Side-chain swaps in a minibinder against Campylobacter HisH

The target was Campylobacter HisH, a subunit of imidazole glycerol phosphate synthase, an enzyme of histidine biosynthesis. The binding site spanned strands and neighbouring loops, with a mixture of aromatic, aliphatic and charged side chains.

Target sequence: MIGVIDYQAGNLNSVLKALDKIGVSNFLIQEKTAFQKAKKLILPGVGSFKEAMDSLKKLDFISVLKEEVLTHKKPILGICLGMQLFLEKGYEGGICNGLGFIEGEVIPFNENSNLKIPHIGWNDIEILKQEPLYQGISSKSDFYFVHSFYVKCNEEFISAKCDYGVQFCASLQKNNIYGVQFHPEKSQNLGLKLLENFLKV

Starting sequence of the 84-residue binder: VNFTDDDDDPDSLSDEELLEIILEHRDDIDIDADSTQEDIKAAHNELFYKLLGQGVQLSVRKFNRVFMAEMRRRIRERRRARGQ

Backbone model:
Amino acid sequence: MIGVIDYQAGNLNSVLKALDKIGVSNFLIQEKTAFQKAKKLILPGVGSFKEAMDSLKKLDFISVLKEEVLTHKKPILGICLGMQLFLEKGYEGGICNGLGFIEGEVIPFNENSNLKIPHIGWNDIEILKQEPLYQGISSKSDFYFVHSFYVKCNEEFISAKCDYGVQFCASLQKNNIYGVQFHPEKSQNLGLKLLENFLKV
Amino acid sequence: VNFTDDDDDPDSLSDEELLEIILEHRDDIDIDADSTQEDIKAAHNELFYKLLGQGVQLSVRKFNRVFMAEMRRRIRERRRARGQ
């Protein structure tokens, strides 16, 4: 029932283990004809924005993703790179158009700062929209981050912020589209709770 | 950079090797019976960057799992020693 999009961008095992621990039926979407079987979608990923978009193009996943998410309104959760791909434009690996579900772009942290890049490890968040992702989760809860780029989008879509030299979009929500910059599959019990909340959407 | 967020990088240390390193750095880790989860998480981040600076091959997933488990074990032991 839950489709995990496998576009060869790595890090699927941790996400699959988290779904198994929650006890929900899931399968890998490895070809475009499999999207219809899923009632909800998870777009995982690690690596560069450009390489991920190139992989989605090679697998012919772009148009079916747009149809299922924008036309059929299937709930989708983008995790880390997966959230970033929702944006119109990204710069990691070269300038590249994204899926365009969310107006905005994905830009790097400032390399000329005293920040250690990438942003790695536990950091807390400020929750701006409690429902549905953060039901039963309080502000200042910690989640696990690993990223060198962050989403810049209209504040109306931001559901949580995080501070790491700048305040950045820790999570977003637009209609049926949900994204988190952190890794709920690596964030222990609160990460699993967030995944459960998405799966009830 | 000597880390990966790929779950199965064979060049990264095993769970057992990571635990040994964490125990070797116990004096750098300021976690005791009164430490909070927030303290553990800050210590995680600090040690992760320190080990990267030393050239240690790290998996993000393995380090997070092993470090968090060991710090919780340390706190439980120290609370037991104090009579909880």

All structures and binding effects were computed, not measured, and may be mistaken.

In the starting model, the binder's second and third helices lay against target strand residues W122, D142 and Y144 and the loop from K116 to G121. Its N-terminal loop reached target V46 and V146. Each mutant was made from the running best, initially this design, and compared with it.

1. D8P with K41R was expected to leave the complex about as stable as before. In helix 2, arginine reproduced lysine's packing on target W122 and salt bridge to D142, as suits a swap that preserves charge. Proline gave up the loop's hydrogen bond to target N13, and binder D6 replaced D7 as the partner of target S14. Neither swap was kept.

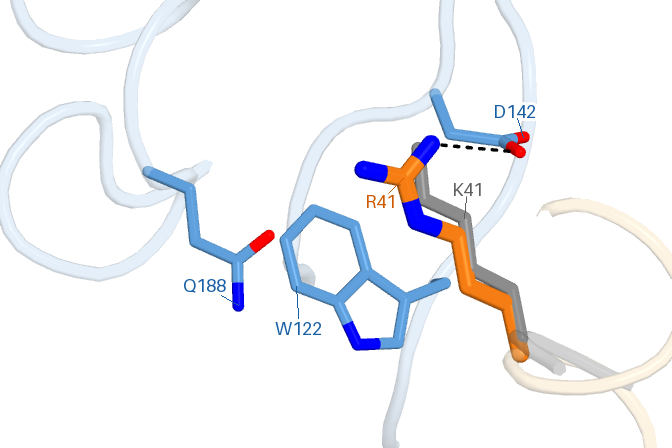
K41R beside target W122, D142 and Q188, with the old side chain gray, the new one orange and target residues blue. These views use one predicted model apiece and draw its polar contacts as dashes; the text counts only contacts that most of the models share.

2. For predicted binding, H44R was inconsequential. This helix 2 histidine had rested against target W122 and Y144 and hydrogen-bonded to Y144. Arginine kept the W122 contact but paired with target D142 instead. The binder shifted, gaining helix contacts and losing loop contacts, which may have balanced out. The starting design remained the running best.

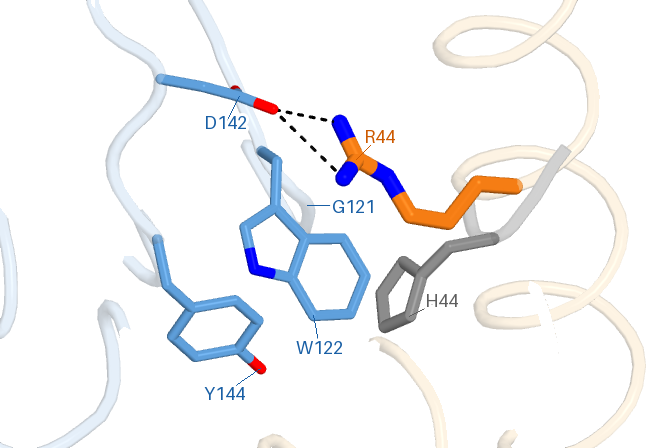
H44R with target G121, W122, D142 and Y144.

3. D5L with R72E was a predicted improvement. In the loop, aspartate had lain against target V46 and V146, a nonpolar surface plausibly better suited to leucine, which contacted V146. The helix 3 swap removed a glancing contact with target Q188. Binder D6 also took over the hydrogen bond to target S14 and formed a salt bridge with target K186. Neither swap could be credited alone, and both were carried forward.

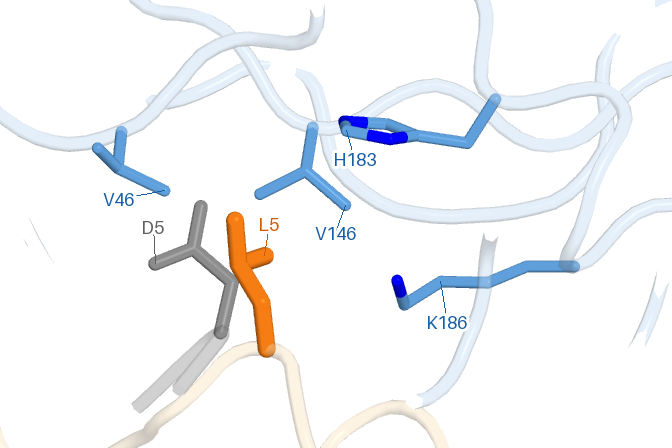
D5L with target V46, V146, H183 and K186.

4. The Y49I mutant, modelled with the target, appeared to be a far weaker binder. From helix 2, tyrosine had packed against target K116 and I120 and hydrogen-bonded to Y164 and the backbone of P118 and I120. Isoleucine has neither the reach nor the polar group for those bonds. The mutant could not be placed reliably on the target and was dropped.

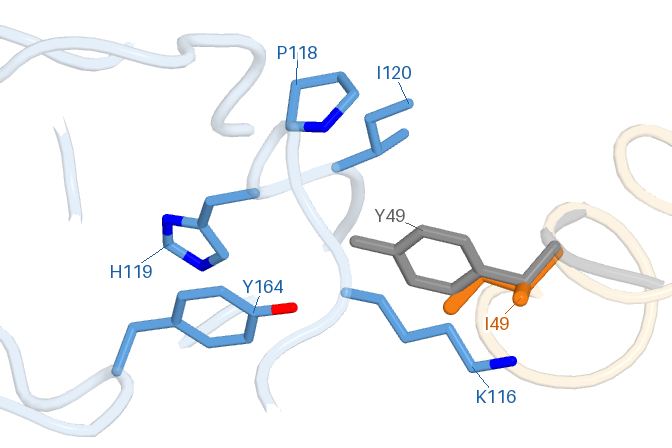
Y49I with target K116, P118, H119, I120 and Y164.

5. Modelling suggested that, with N64K, the binder lost affinity. The helix 3 asparagine had hydrogen-bonded to target W122 and the backbone of K186. Lysine still lay against target W122 and Y144 but made neither bond, suggesting that packing could not replace a short, well-placed amide. N64 was retained.

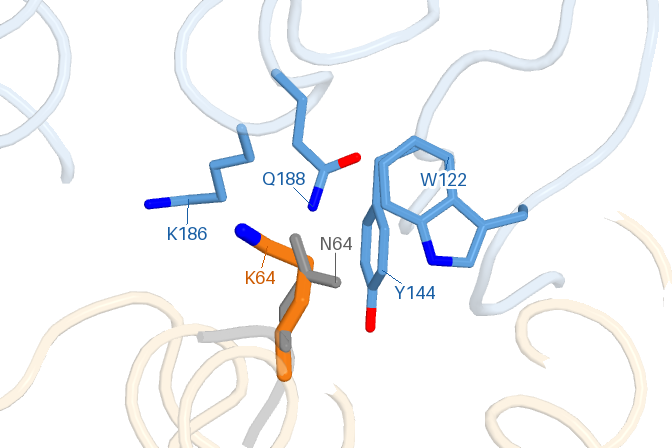
N64K with target W122, Y144, K186 and Q188.

6. Y49F was expected to weaken the complex greatly. Phenylalanine preserved the ring and removed only the hydroxyl, yet no dependable binding arrangement emerged. This pointed to the hydroxyl's hydrogen bonds, including those to the target backbone at P118 and I120, as a major part of tyrosine's contribution. The swap was discarded.

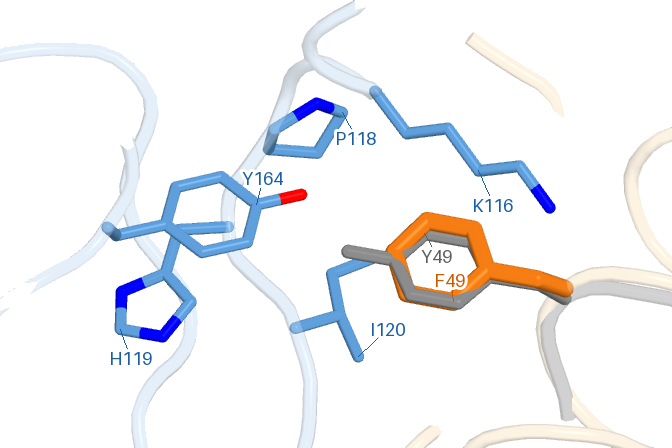
Y49F with target K116, P118, H119, I120 and Y164.

7. For predicted binding, E38K was beneficial. The helix 2 glutamate had made no lasting contact, and in the starting model it sat near the like-charged target D124. Lysine formed salt bridges with target D124 and D142 and a hydrogen bond to the backbone of K140. Reversing the charge apparently turned an acidic patch into a partner, and this mutant became the running best.

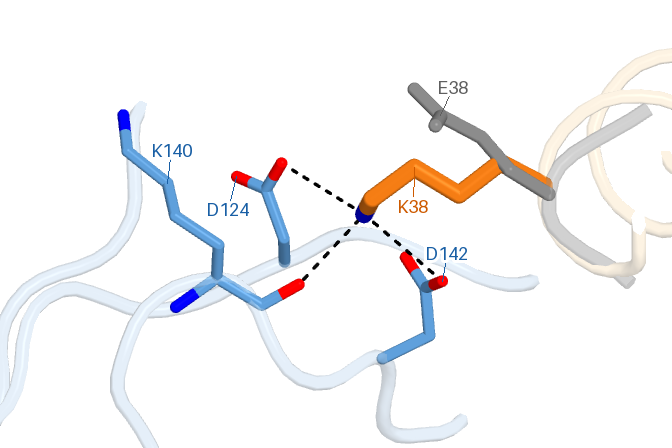
E38K with target D124, K140 and D142.

8. L5D with M68Q was a predicted setback. Aspartate gave up leucine's packing on target V46 and V146 and paired with target K186, close to the negative E185. Binder D6 lost its bonds to target S14 and K186. In helix 3, glutamine lost methionine's faint contact with target W122. The loop changes offered the likelier explanation, although the swaps were not separated. Neither was kept.

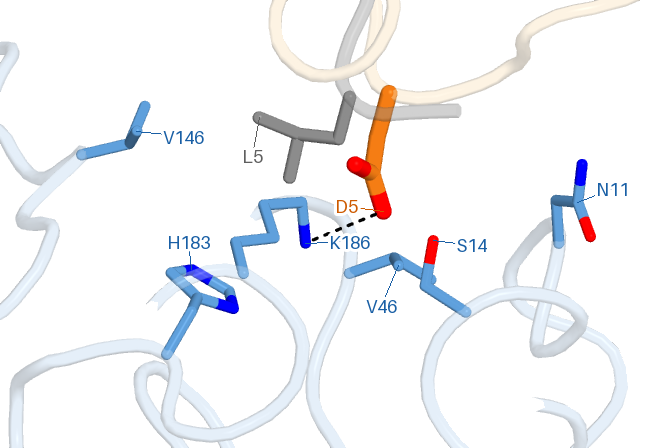
L5D with target N11, S14, V46, V146, H183 and K186.

9. The mutant carrying D6I and K41T was modelled as a far weaker binder. Loop residue D6 had bonded to target S14 and K186, which isoleucine's side chain cannot do. K41 had rested on target W122 and D142, perhaps beyond threonine's reach. With no trustworthy model of the complex, the loss could not be assigned to either swap, and both were dropped.

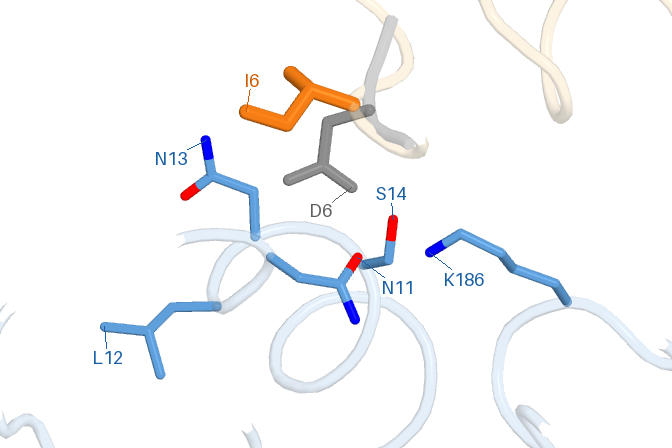
D6I, laid onto the earlier design's pose, with target N11, L12, N13, S14 and K186.

10. Modelling suggested that, with F3W, the binder roughly retained its affinity. At this loop position, both rings lay against target P118, I120 and V146. The patch seemed to accommodate a larger aromatic group without rewarding it, and F3 stayed.

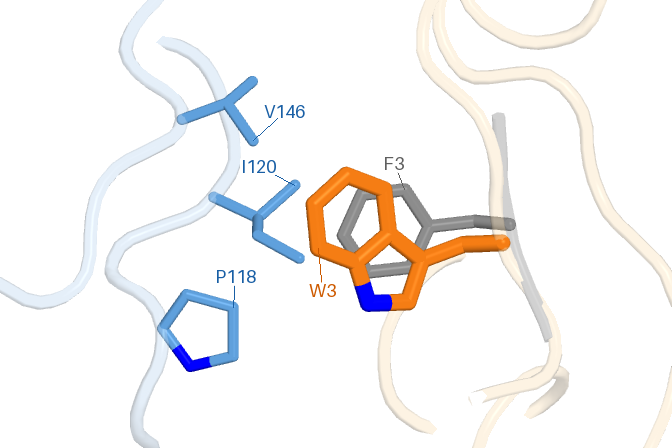
F3W with target P118, I120 and V146.

11. L5Y with Y49E was expected to weaken the complex. Tyrosine at position 5 kept the contacts with target V46 and V146 and added N11, although binder D6 lost its salt bridge to target K186. Glutamate at 49 paired with target K116 but gave up the I120 packing and the backbone hydrogen bonds. The earlier swaps at 49 made that loss a plausible cause. The running best was unchanged.

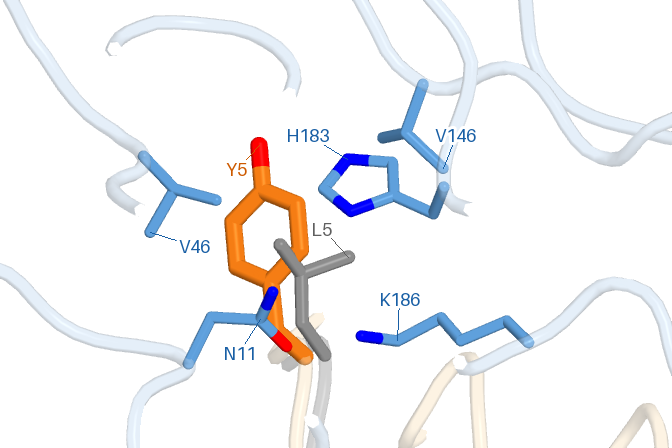
L5Y with target N11, V46, V146, H183 and K186.

12. For predicted binding, N45L was very harmful. The helix 2 asparagine had sat against target G121 and hydrogen-bonded to the backbone of W122. Leucine is similar in size but nonpolar, so it would probably leave that backbone group without a partner. The mutant found no convincing position on the target and was set aside.

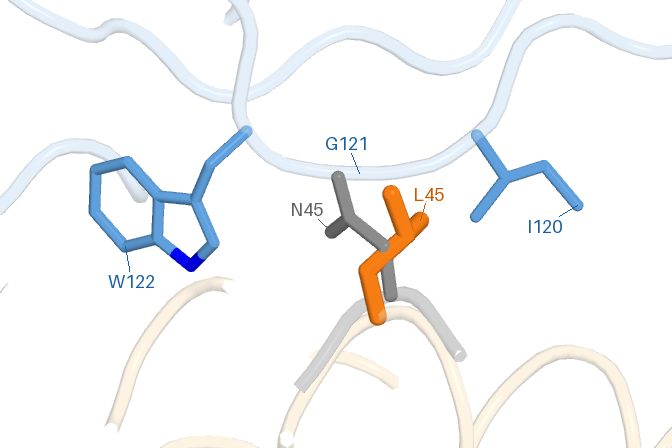
N45L with target I120, G121 and W122.

13. V60M was a predicted setback. In helix 3, valine had touched target Y144 and K186, whereas methionine touched Y144 and V146. These contacts did not explain the decline, though a long, flexible side chain may have fitted less comfortably than a compact one. V60 was retained.

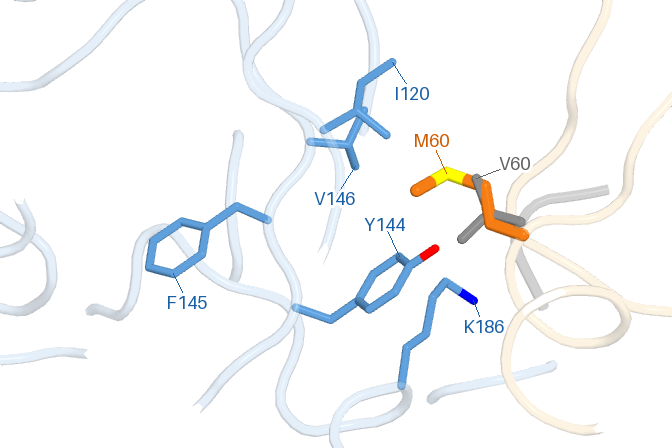
V60M with target I120, Y144, F145, V146 and K186.

14. The mutant combining K41R and Y49R appeared in the model to be a weaker binder. R41 added a salt bridge to target D142 and a hydrogen bond to Q188. R49 still reached target K116 and the P118 backbone but lost both packing and bonding to I120, while binder H44 lost its hydrogen bond to target Y144. Since K41R had been tolerated in the first mutant, Y49R was the likelier cause. Neither was kept.

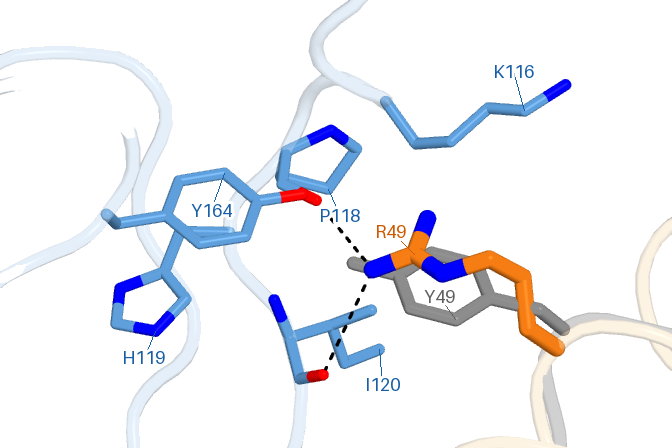
Y49R with target K116, P118, H119, I120 and Y164.

15. K41H with R61F was a predicted improvement. Histidine preserved the packing on target W122 and D142 and added a hydrogen bond to D142. In helix 3, arginine had sat near the like-charged target K17, whereas phenylalanine nestled among target N11, V46, Y144, V146, H183 and K186. Relieving repulsion and filling this site may have outweighed the loss of binder D6's bonds to target S14 and K186, but neither swap was tested alone. Both were kept.

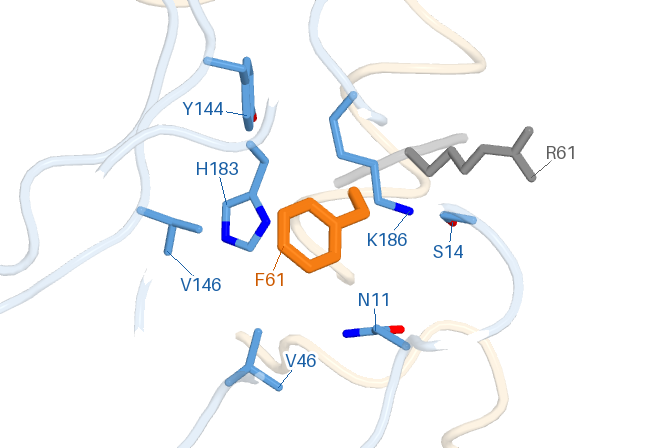
R61F with target N11, S14, V46, Y144, V146, H183 and K186.

The best design overall carried D5L, E38K, K41H, R61F and R72E. It ranked far above the start, with a confidently predicted interface.

Final sequence: VNFTLDDDDPDSLSDEELLEIILEHRDDIDIDADSTQKDIHAAHNELFYKLLGQGVQLSVFKFNRVFMAEMERRIRERRRARGQ

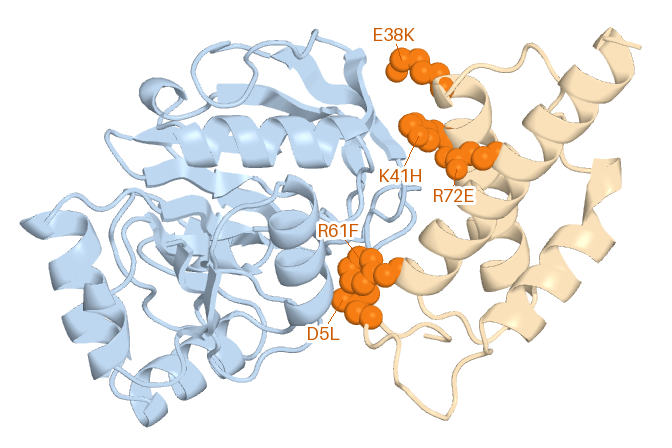
The final complex, with the target pale blue, the binder pale orange and side chains that differ from the start as orange spheres.

Against this target, the predictions favored a binder with precisely placed hydrogen bonds to the target backbone: Y49 to P118 and I120, N45 to W122, and N64 to K186. Around these, they favored a positive charge at binder position 38, facing target D124 and D142, and a compact valine at 60 against target Y144. Leucine at 5 and phenylalanine at 61 covered the nonpolar surface around target V46 and V146, although the support for each came from paired swaps. There was more freedom at binder position 3, where either aromatic ring served, and at 41 and 44, where histidine or a long basic side chain could lie against target W122. The changes to avoid, by these predictions, were removing the hydroxyl at 49, replacing the amides at 45 or 64, lengthening residue 60, and presenting a negative charge to the target's acidic patch or, probably, its valines.